Side-chain changes in a nanobody directed at an Evansella DUF1798 family protein

A phenylalanine in a loop is the most distinctive residue of this site on the target, a DUF1798 family protein from Evansella. Its aromatic ring lies near helices that mix aliphatic, polar and charged side chains. All structures and all shifts in binding described here come from computation, not experiment.

Target sequence: MNSSNERLKIITVKLQKMNKQALKNFEQYALNKTSADFQSEVKPFADEVNELANEWRSLATEFIYQAKPKYIQQTLIDNAHENMQIEAVTCFQGDTKRKRFMERNKSISFLLDGILSTLNEKQY

Starting nanobody sequence: QVQLVESGGGLVQAGGSLRLSCAASGFTFRILRGAWYRQAPGKEREWVAAISGESGSTRYADSVKGRFTISRDNAKNTVYLQMNSLKPEDTAVYYCNVLALLPGRGVGDYWGQGTQVTVSA

Predicted complex (target, then binder):
Amino acid sequence: MNSSNERLKIITVKLQKMNKQALKNFEQYALNKTSADFQSEVKPFADEVNELANEWRSLATEFIYQAKPKYIQQTLIDNAHENMQIEAVTCFQGDTKRKRFMERNKSISFLLDGILSTLNEKQY
Amino acid sequence: QVQLVESGGGLVQAGGSLRLSCAASGFTFRILRGAWYRQAPGKEREWVAAISGESGSTRYADSVKGRFTISRDNAKNTVYLQMNSLKPEDTAVYYCNVLALLPGRGVGDYWGQGTQVTVSA
């Protein structure tokens, strides 16, 4: 695995953890029907997600261009990148609808799992 | 860098209506939450209404429920406040607040400079 692919693997695992944390945030704020303070809670989390997701998108785009995996297209990468940043905010909003949040959260998880599976398949 | 521009304020008689607009100048962003606040002279700023950018779900302060409607136009990146059945106690400076995702920059919290609404008896 080259250094770009190793970095992609590391960042993808970090984003999986961020996605799980977003689910915990959603459950907390939906239960209390409250919204988090932007400066002290939302912004630190959203900024970390944004930094990781931007680097992830760049590396994932390069990876699929070179490896040409059968089931991962650029549109899926772009959708996951956007979804992670939206989720990073909406998980702190107490009026976020559960069905929509869970669909987005599962979509992110599925694609991140797919990236890791594809990276493991392309190691020769 | 991002400027929110409020418009639509002014003087109106009790029972009248106004529509406030809040739009970004300079570039396109995705609104994750829109909100309006107001501050009357000598009083603390109070929350009025909020809208979730994705779902469109709305919430209102009790004092305005049934009279005010918050909405957004995602194509224009604009948040609106339709104010009907205005009362003198609605007199205040109205502030737009937006949580927005800017492509490549992340999420920011933005405020407008305010627009005066004056309701005469």

In the starting model, the binder's third binding loop, CDR3, meets that ring, target Phe38, with Leu99, Val107 and Asp109. CDR1 lies against target Glu82, Ile86 and Val89, while CDR2 reaches target Asp95, Arg100 and Arg104. Each candidate carries changes to the binder and is compared with the parent, the best design up to that point.

(1) The CDR3 change p.Leu99Ile is predicted to improve binding and is carried forward. Both isomers rest against target Phe38, so the contacts alone do not explain the gain. Isoleucine branches closer to the backbone and may fit the ring better.

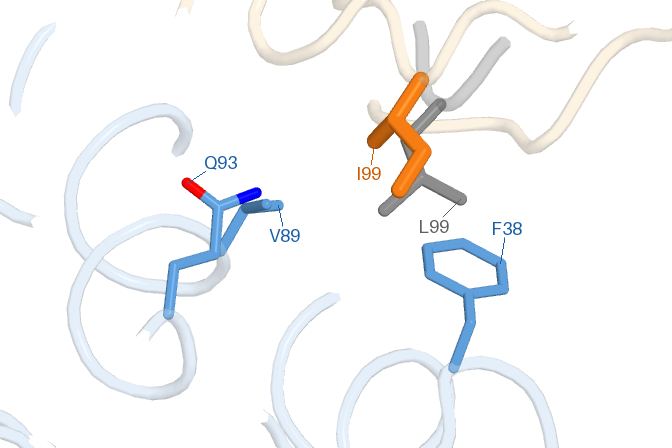
The p.Leu99Ile change, with the old side chain in gray, the new one in orange, and target Phe38, Val89 and Gln93 in blue. The close-ups each come from a single predicted structure, whose polar contacts are dashed; only those that persist from model to model count as bonds in the text.

(2) With p.Leu32Asp in CDR1, predicted affinity falls, and the parent is retained. Leucine covers target Ile86 and Val89, whereas aspartate keeps Val89 and hydrogen-bonds to target Gln93. Binder Arg30 also loses its salt bridge to target Glu82. Placing a charge on this nonpolar patch probably costs more than new hydrogen bonds return.

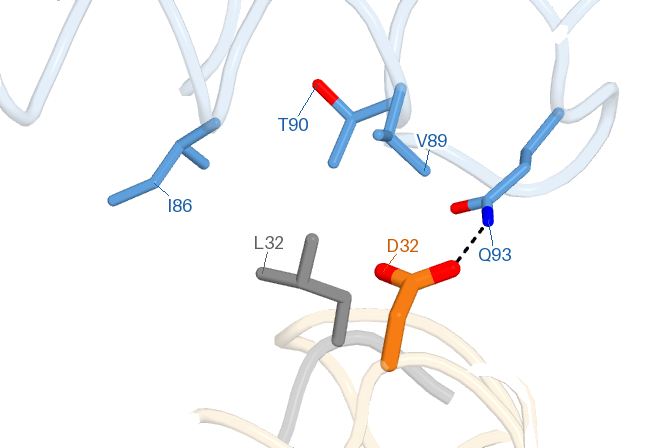
The p.Leu32Asp change beside target Ile86, Val89, Thr90 and Gln93.

(3) The candidate with p.Val107Ala in CDR3 is predicted to bind more tightly and becomes the parent. Alanine gives up valine's contact with target Val89 but still meets target Phe38, and binder Glu54 settles against target Arg100. A smaller side chain may let the loops seat more comfortably.

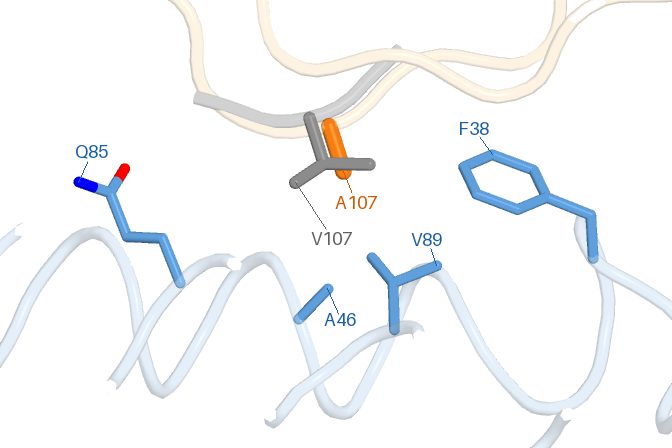
The p.Val107Ala change with target Phe38, Ala46, Gln85 and Val89.

(4) The neighbouring change p.Gly108Ser leaves predicted affinity about the same and is not adopted. Glycine only grazes target Phe38, and serine adds just a brush with target Lys43. Binder Asp109 gains a hydrogen bond to target Gln39, perhaps offset by lost packing at binder Glu54 and Ala107.

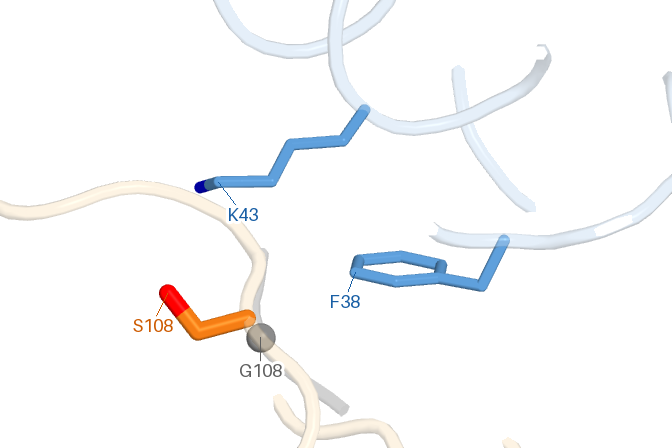
The p.Gly108Ser change near target Phe38 and Lys43.

(5) With p.Ser52Asn/p.Asp109Glu, in CDR2 and CDR3, the modelled interaction gets stronger, and both changes are kept. The parent's Ser52 hardly reaches target Asp95, but asparagine lies against it and hydrogen-bonds to it and to target Gln93. Binder Ser55 and Ser57 now engage that aspartate too. Binder Glu109 preserves the contact with target Phe38 and adds a hydrogen bond to target Gln39. Longer reach plausibly helps at both positions, though their contributions cannot be separated.

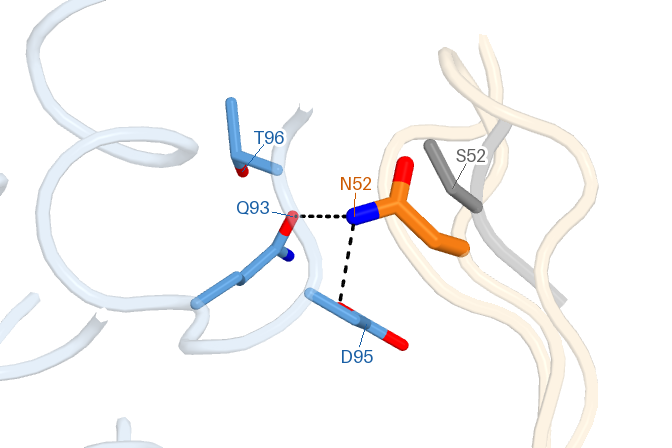
The p.Ser52Asn change facing target Gln93, Asp95 and Thr96.

(6) The pair p.Ser55Ala/p.Ile99Leu, in CDR2 and CDR3, is predicted to diminish binding and is dropped. Alanine stays against target Lys97 but lacks the hydroxyl that bonded to the backbone of target Asp95, although binder Ser57 gains a hydrogen bond to that residue. Leucine still meets target Phe38, yet it undoes the change favored in candidate 1, so the loss cannot be assigned to alanine alone.

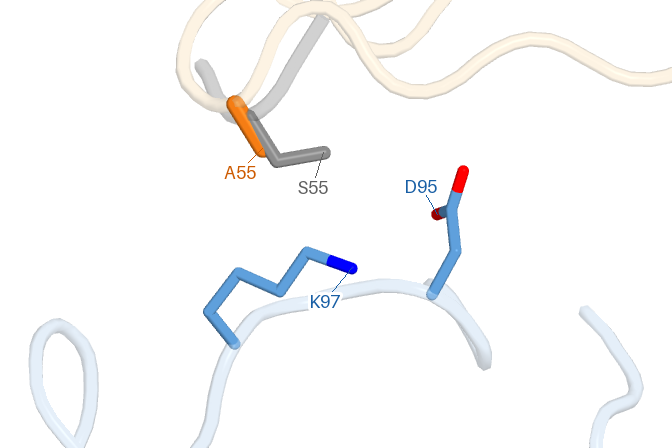
The p.Ser55Ala change beside target Asp95 and Lys97.

(7) The candidate with p.Leu32Ala/p.Ser55Tyr, in CDR1 and CDR2, is predicted to bind more weakly, and the parent stands. Alanine keeps the backbone hydrogen bond to target Gln93 but no longer reaches target Val89. Tyrosine trades serine's bond to target Asp95 for packing across target Thr90, Thr96, Lys97 and Arg100, and binder Glu109 loses its bond to target Gln39. The added aromatic surface apparently fails to repay these losses.

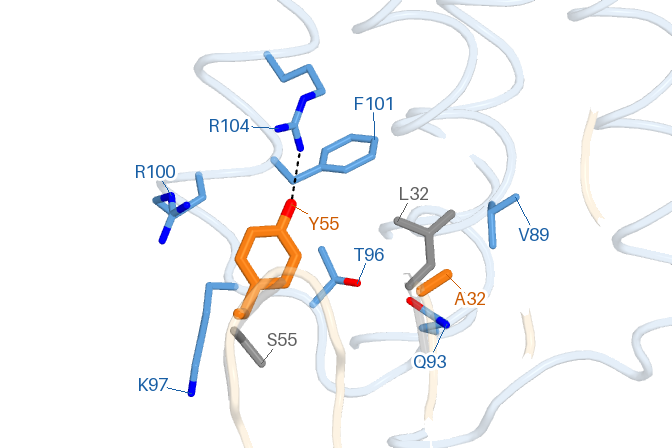
The p.Leu32Ala/p.Ser55Tyr changes among target Val89, Gln93, Thr96, Lys97 and Arg100.

(8) In CDR3, p.Ile99Tyr is predicted to impair binding and is not kept. Tyrosine extends beyond target Phe38 to target Ala46 and Val89 and hydrogen-bonds to target Asp47. However, the nanobody shifts, and CDR1 loses its salt bridge to target Glu82 and its backbone bond to target Gln93. The larger ring seems to find room at the expense of the rest of the interface.

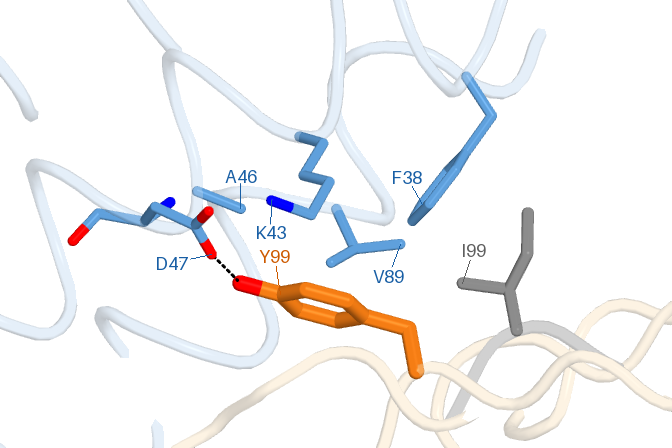
The p.Ile99Tyr change with target Phe38, Ala46, Asp47 and Val89.

(9) Predicted affinity falls with p.Glu54Ile/p.Glu109Lys, so the parent keeps these CDR2 and CDR3 glutamates. Isoleucine replaces salt bridges to target Arg100 and Arg104 with packing against target Ile86, Thr90 and Arg100. Lysine still leans on target Phe38 but forfeits the hydrogen bond to target Gln39. Removing either carboxylate could account for the result.

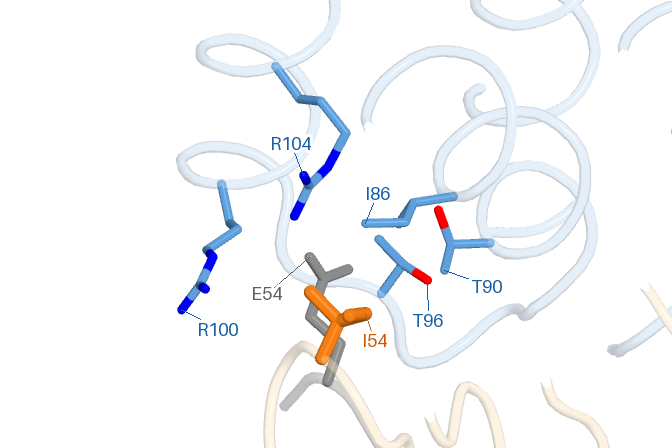
The p.Glu54Ile change near target Ile86, Thr90, Arg100 and Arg104.

(10) With p.Ala107Tyr/p.Glu109Asp in CDR3, the modelled interaction gets much weaker, and the pair is discarded. Tyrosine leaves target Phe38 for target Ala46, Asn50 and Val89, with hydrogen bonds to target Asp47 and Gln85. The shorter aspartate only skims target Phe38 and Gln39, and binder Leu32 and Ser55 lose hydrogen bonds. Crowding at binder position 107 and reduced reach at 109 may both contribute.

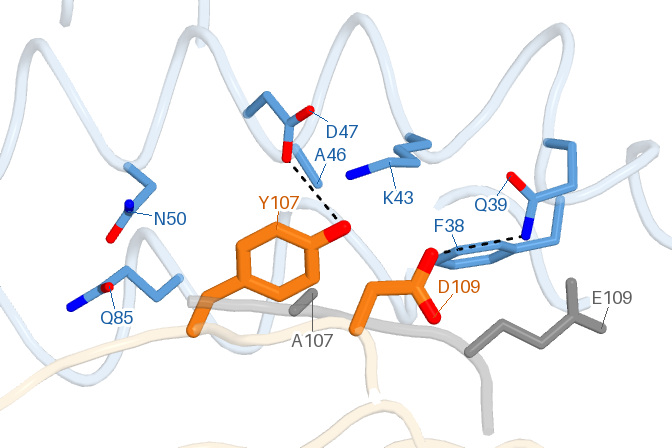
The p.Ala107Tyr/p.Glu109Asp changes with target Phe38, Gln39, Ala46, Asp47, Asn50 and Gln85.

(11) The CDR1 and CDR3 pair p.Arg30Asn/p.Leu101Gln is predicted to diminish binding, leaving the parent in place. Asparagine turns arginine's salt bridge with target Glu82 into a hydrogen bond, and glutamine maintains leucine's contact with target Gln85. Both positions lose target Ile86, whose hydrocarbon side chain is probably a poor partner for amides.

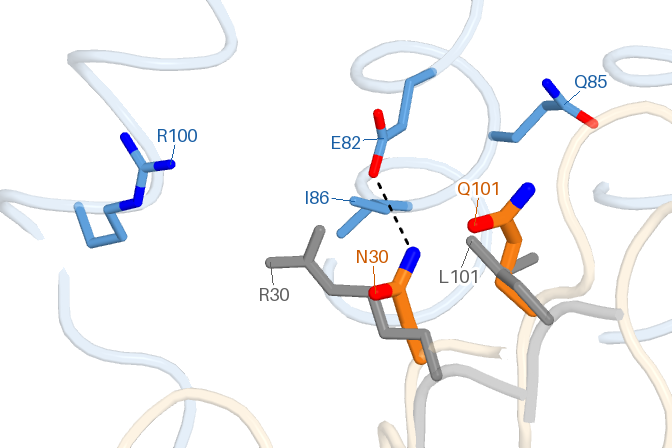
The p.Arg30Asn/p.Leu101Gln changes beside target Glu82, Gln85 and Ile86.

(12) The CDR2 candidate p.Asn52Asp/p.Ser55Ala/p.Ser57Met/p.Arg59Leu is predicted to bind far more weakly and is set aside. In the parent, all of these residues engage target Asp95: Asn52 and Ser55 by hydrogen bonds, Ser57 by packing and Arg59 by a salt bridge. Afterwards, methionine lies on target Lys97 and the others make only glancing contact. Dismantling this network and placing an acid near target Asp95 probably outweigh a new salt bridge to it from binder Arg33.

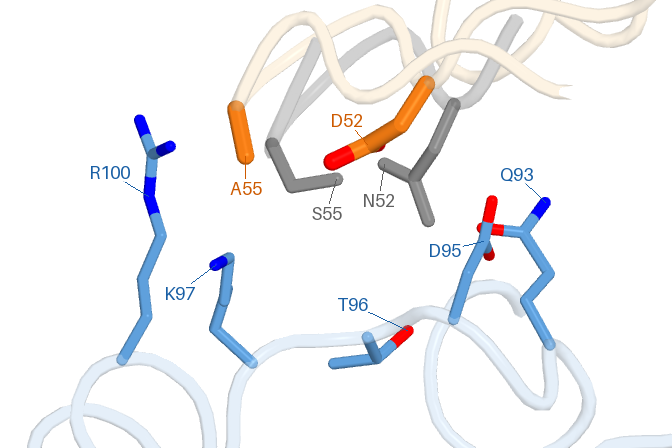
The p.Asn52Asp/p.Ser55Ala changes facing target Gln93, Asp95, Lys97 and Arg100.

(13) With p.Asn52Ser/p.Thr58Gln/p.Arg105Ser/p.Ala107Phe, across CDR2 and CDR3, predicted affinity falls sharply, and nothing is carried forward. Binder Ser52 loses asparagine's bonds to target Gln93 and Asp95, while binder Gln58 gains a backbone bond to target Lys97 and binder position 105 stays peripheral. Phenylalanine lies on target Ala46, Asn50, Gln85 and Val89 instead of Phe38, and the nanobody changes position. The result echoes candidate 10, although neither isolates the effect of an aromatic ring at binder position 107.

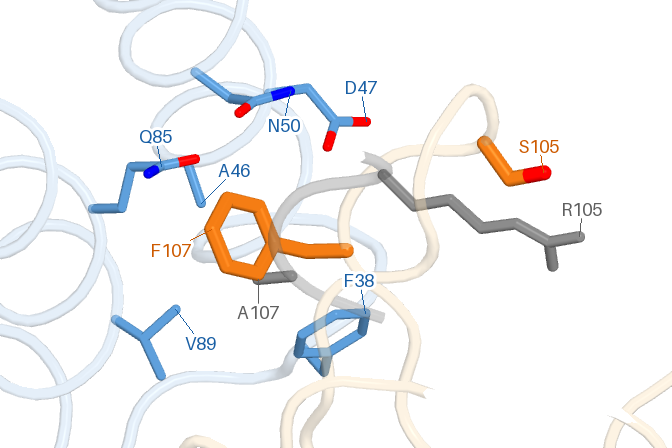
The p.Arg105Ser/p.Ala107Phe changes among target Phe38, Ala46, Asn50, Gln85 and Val89.

(14) The CDR1 and CDR3 set p.Arg30Ile/p.Leu101Val/p.Leu102Ile/p.Pro103Arg is predicted to boost binding and gives the new parent. The salt bridge to target Glu82 passes from binder Arg30 to binder Arg103, where proline had no lasting contact. Binder Ile30 rests on target Glu82 and Ile86 without holding a positive charge near target Arg104. Binder Val101 keeps leucine's contacts with target Gln85 and Ile86, and binder position 102 remains unengaged. Relocating the charge may ease repulsion enough to offset some lost CDR2 contacts, but no single change can be credited.

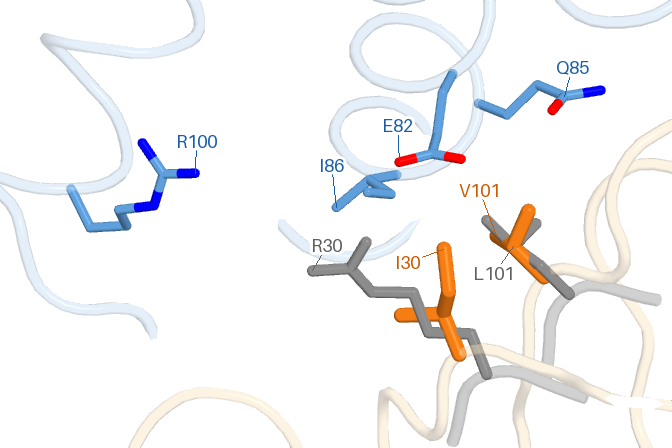
The p.Arg30Ile/p.Leu101Val changes with target Glu82, Gln85, Ile86 and Arg100.

(15) The CDR3 change p.Gly108Arg is predicted to impair binding and is not adopted. Like glycine, arginine scarcely meets target Phe38, and it only brushes target Asp47. The nearby binder backbone gains hydrogen bonds to target Asn50 and Asn54, so the contacts leave the decline unexplained.

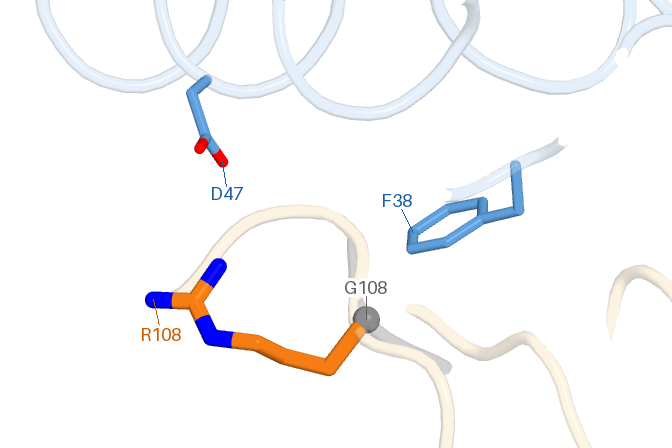
The p.Gly108Arg change near target Phe38 and Asp47.

(16) With p.Gly108Thr at the same position, the modelled interaction gets weaker, and glycine stays. Threonine makes only marginal contact with target Phe38 and Lys43. Binder Leu32 loses target Thr90 while CDR2 regains contacts, giving no clear cause. Since serine is tolerated in an earlier parent, the loop may disfavor larger or branched side chains here.

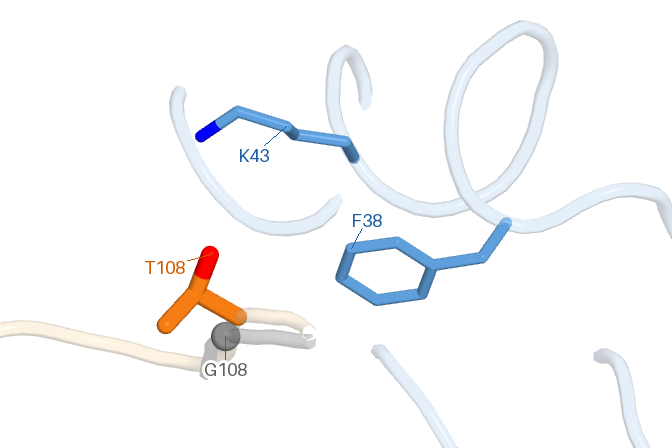
The p.Gly108Thr change beside target Phe38 and Lys43.

Candidate 14 is the best design overall. It has a confidently modelled interface and is predicted to bind far more tightly than the starting nanobody. It carries p.Arg30Ile/p.Ser52Asn/p.Leu99Ile/p.Leu101Val/p.Leu102Ile/p.Pro103Arg/p.Val107Ala/p.Asp109Glu.

Final nanobody sequence: QVQLVESGGGLVQAGGSLRLSCAASGFTFIILRGAWYRQAPGKEREWVAAINGESGSTRYADSVKGRFTISRDNAKNTVYLQMNSLKPEDTAVYYCNVIAVIRGRGAGEYWGQGTQVTVSA

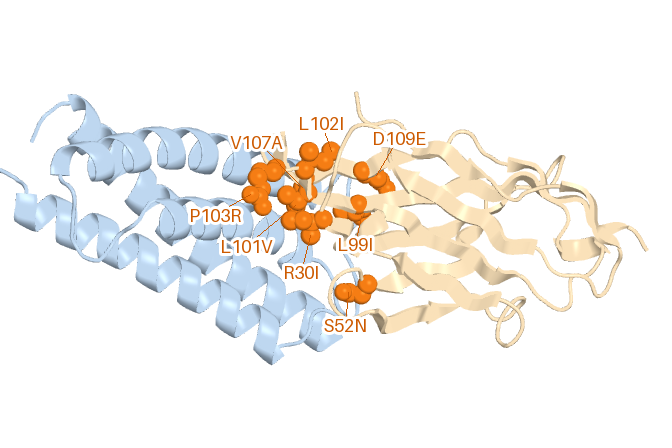
The whole final complex, with the target in pale blue, the binder in pale orange, and side chains that differ from the start as orange spheres.

Around target Phe38, the predictions favor isoleucine over leucine or tyrosine at binder position 99, and alanine over valine at 107. Glutamate is favored at binder position 109, where it reaches both the ring and target Gln39. Over the helical patch around target Ile86 and Val89, they favor aliphatic side chains: binder Ile30, Leu32 and Val101.

The polar parts of the site are predicted to suit complementary partners: binder Arg103 for target Glu82, binder Glu54 for target Arg104, and binder Asn52, with Ser55 nearby, for the target's Asp95 loop. The preferences at binder positions 30, 52, 54, 55, 101, 103 and 109 rest on combined changes and are less certain individually.

The predictions argue against an acid at binder position 32, anything larger than serine at 108, stripping the polar groups from CDR2, and aromatic bulk at 99 or, probably, 107. Large rings gain local contacts in these models but come with losses elsewhere, so the favored binder covers the nonpolar surface with compact side chains and keeps its polar partners within reach.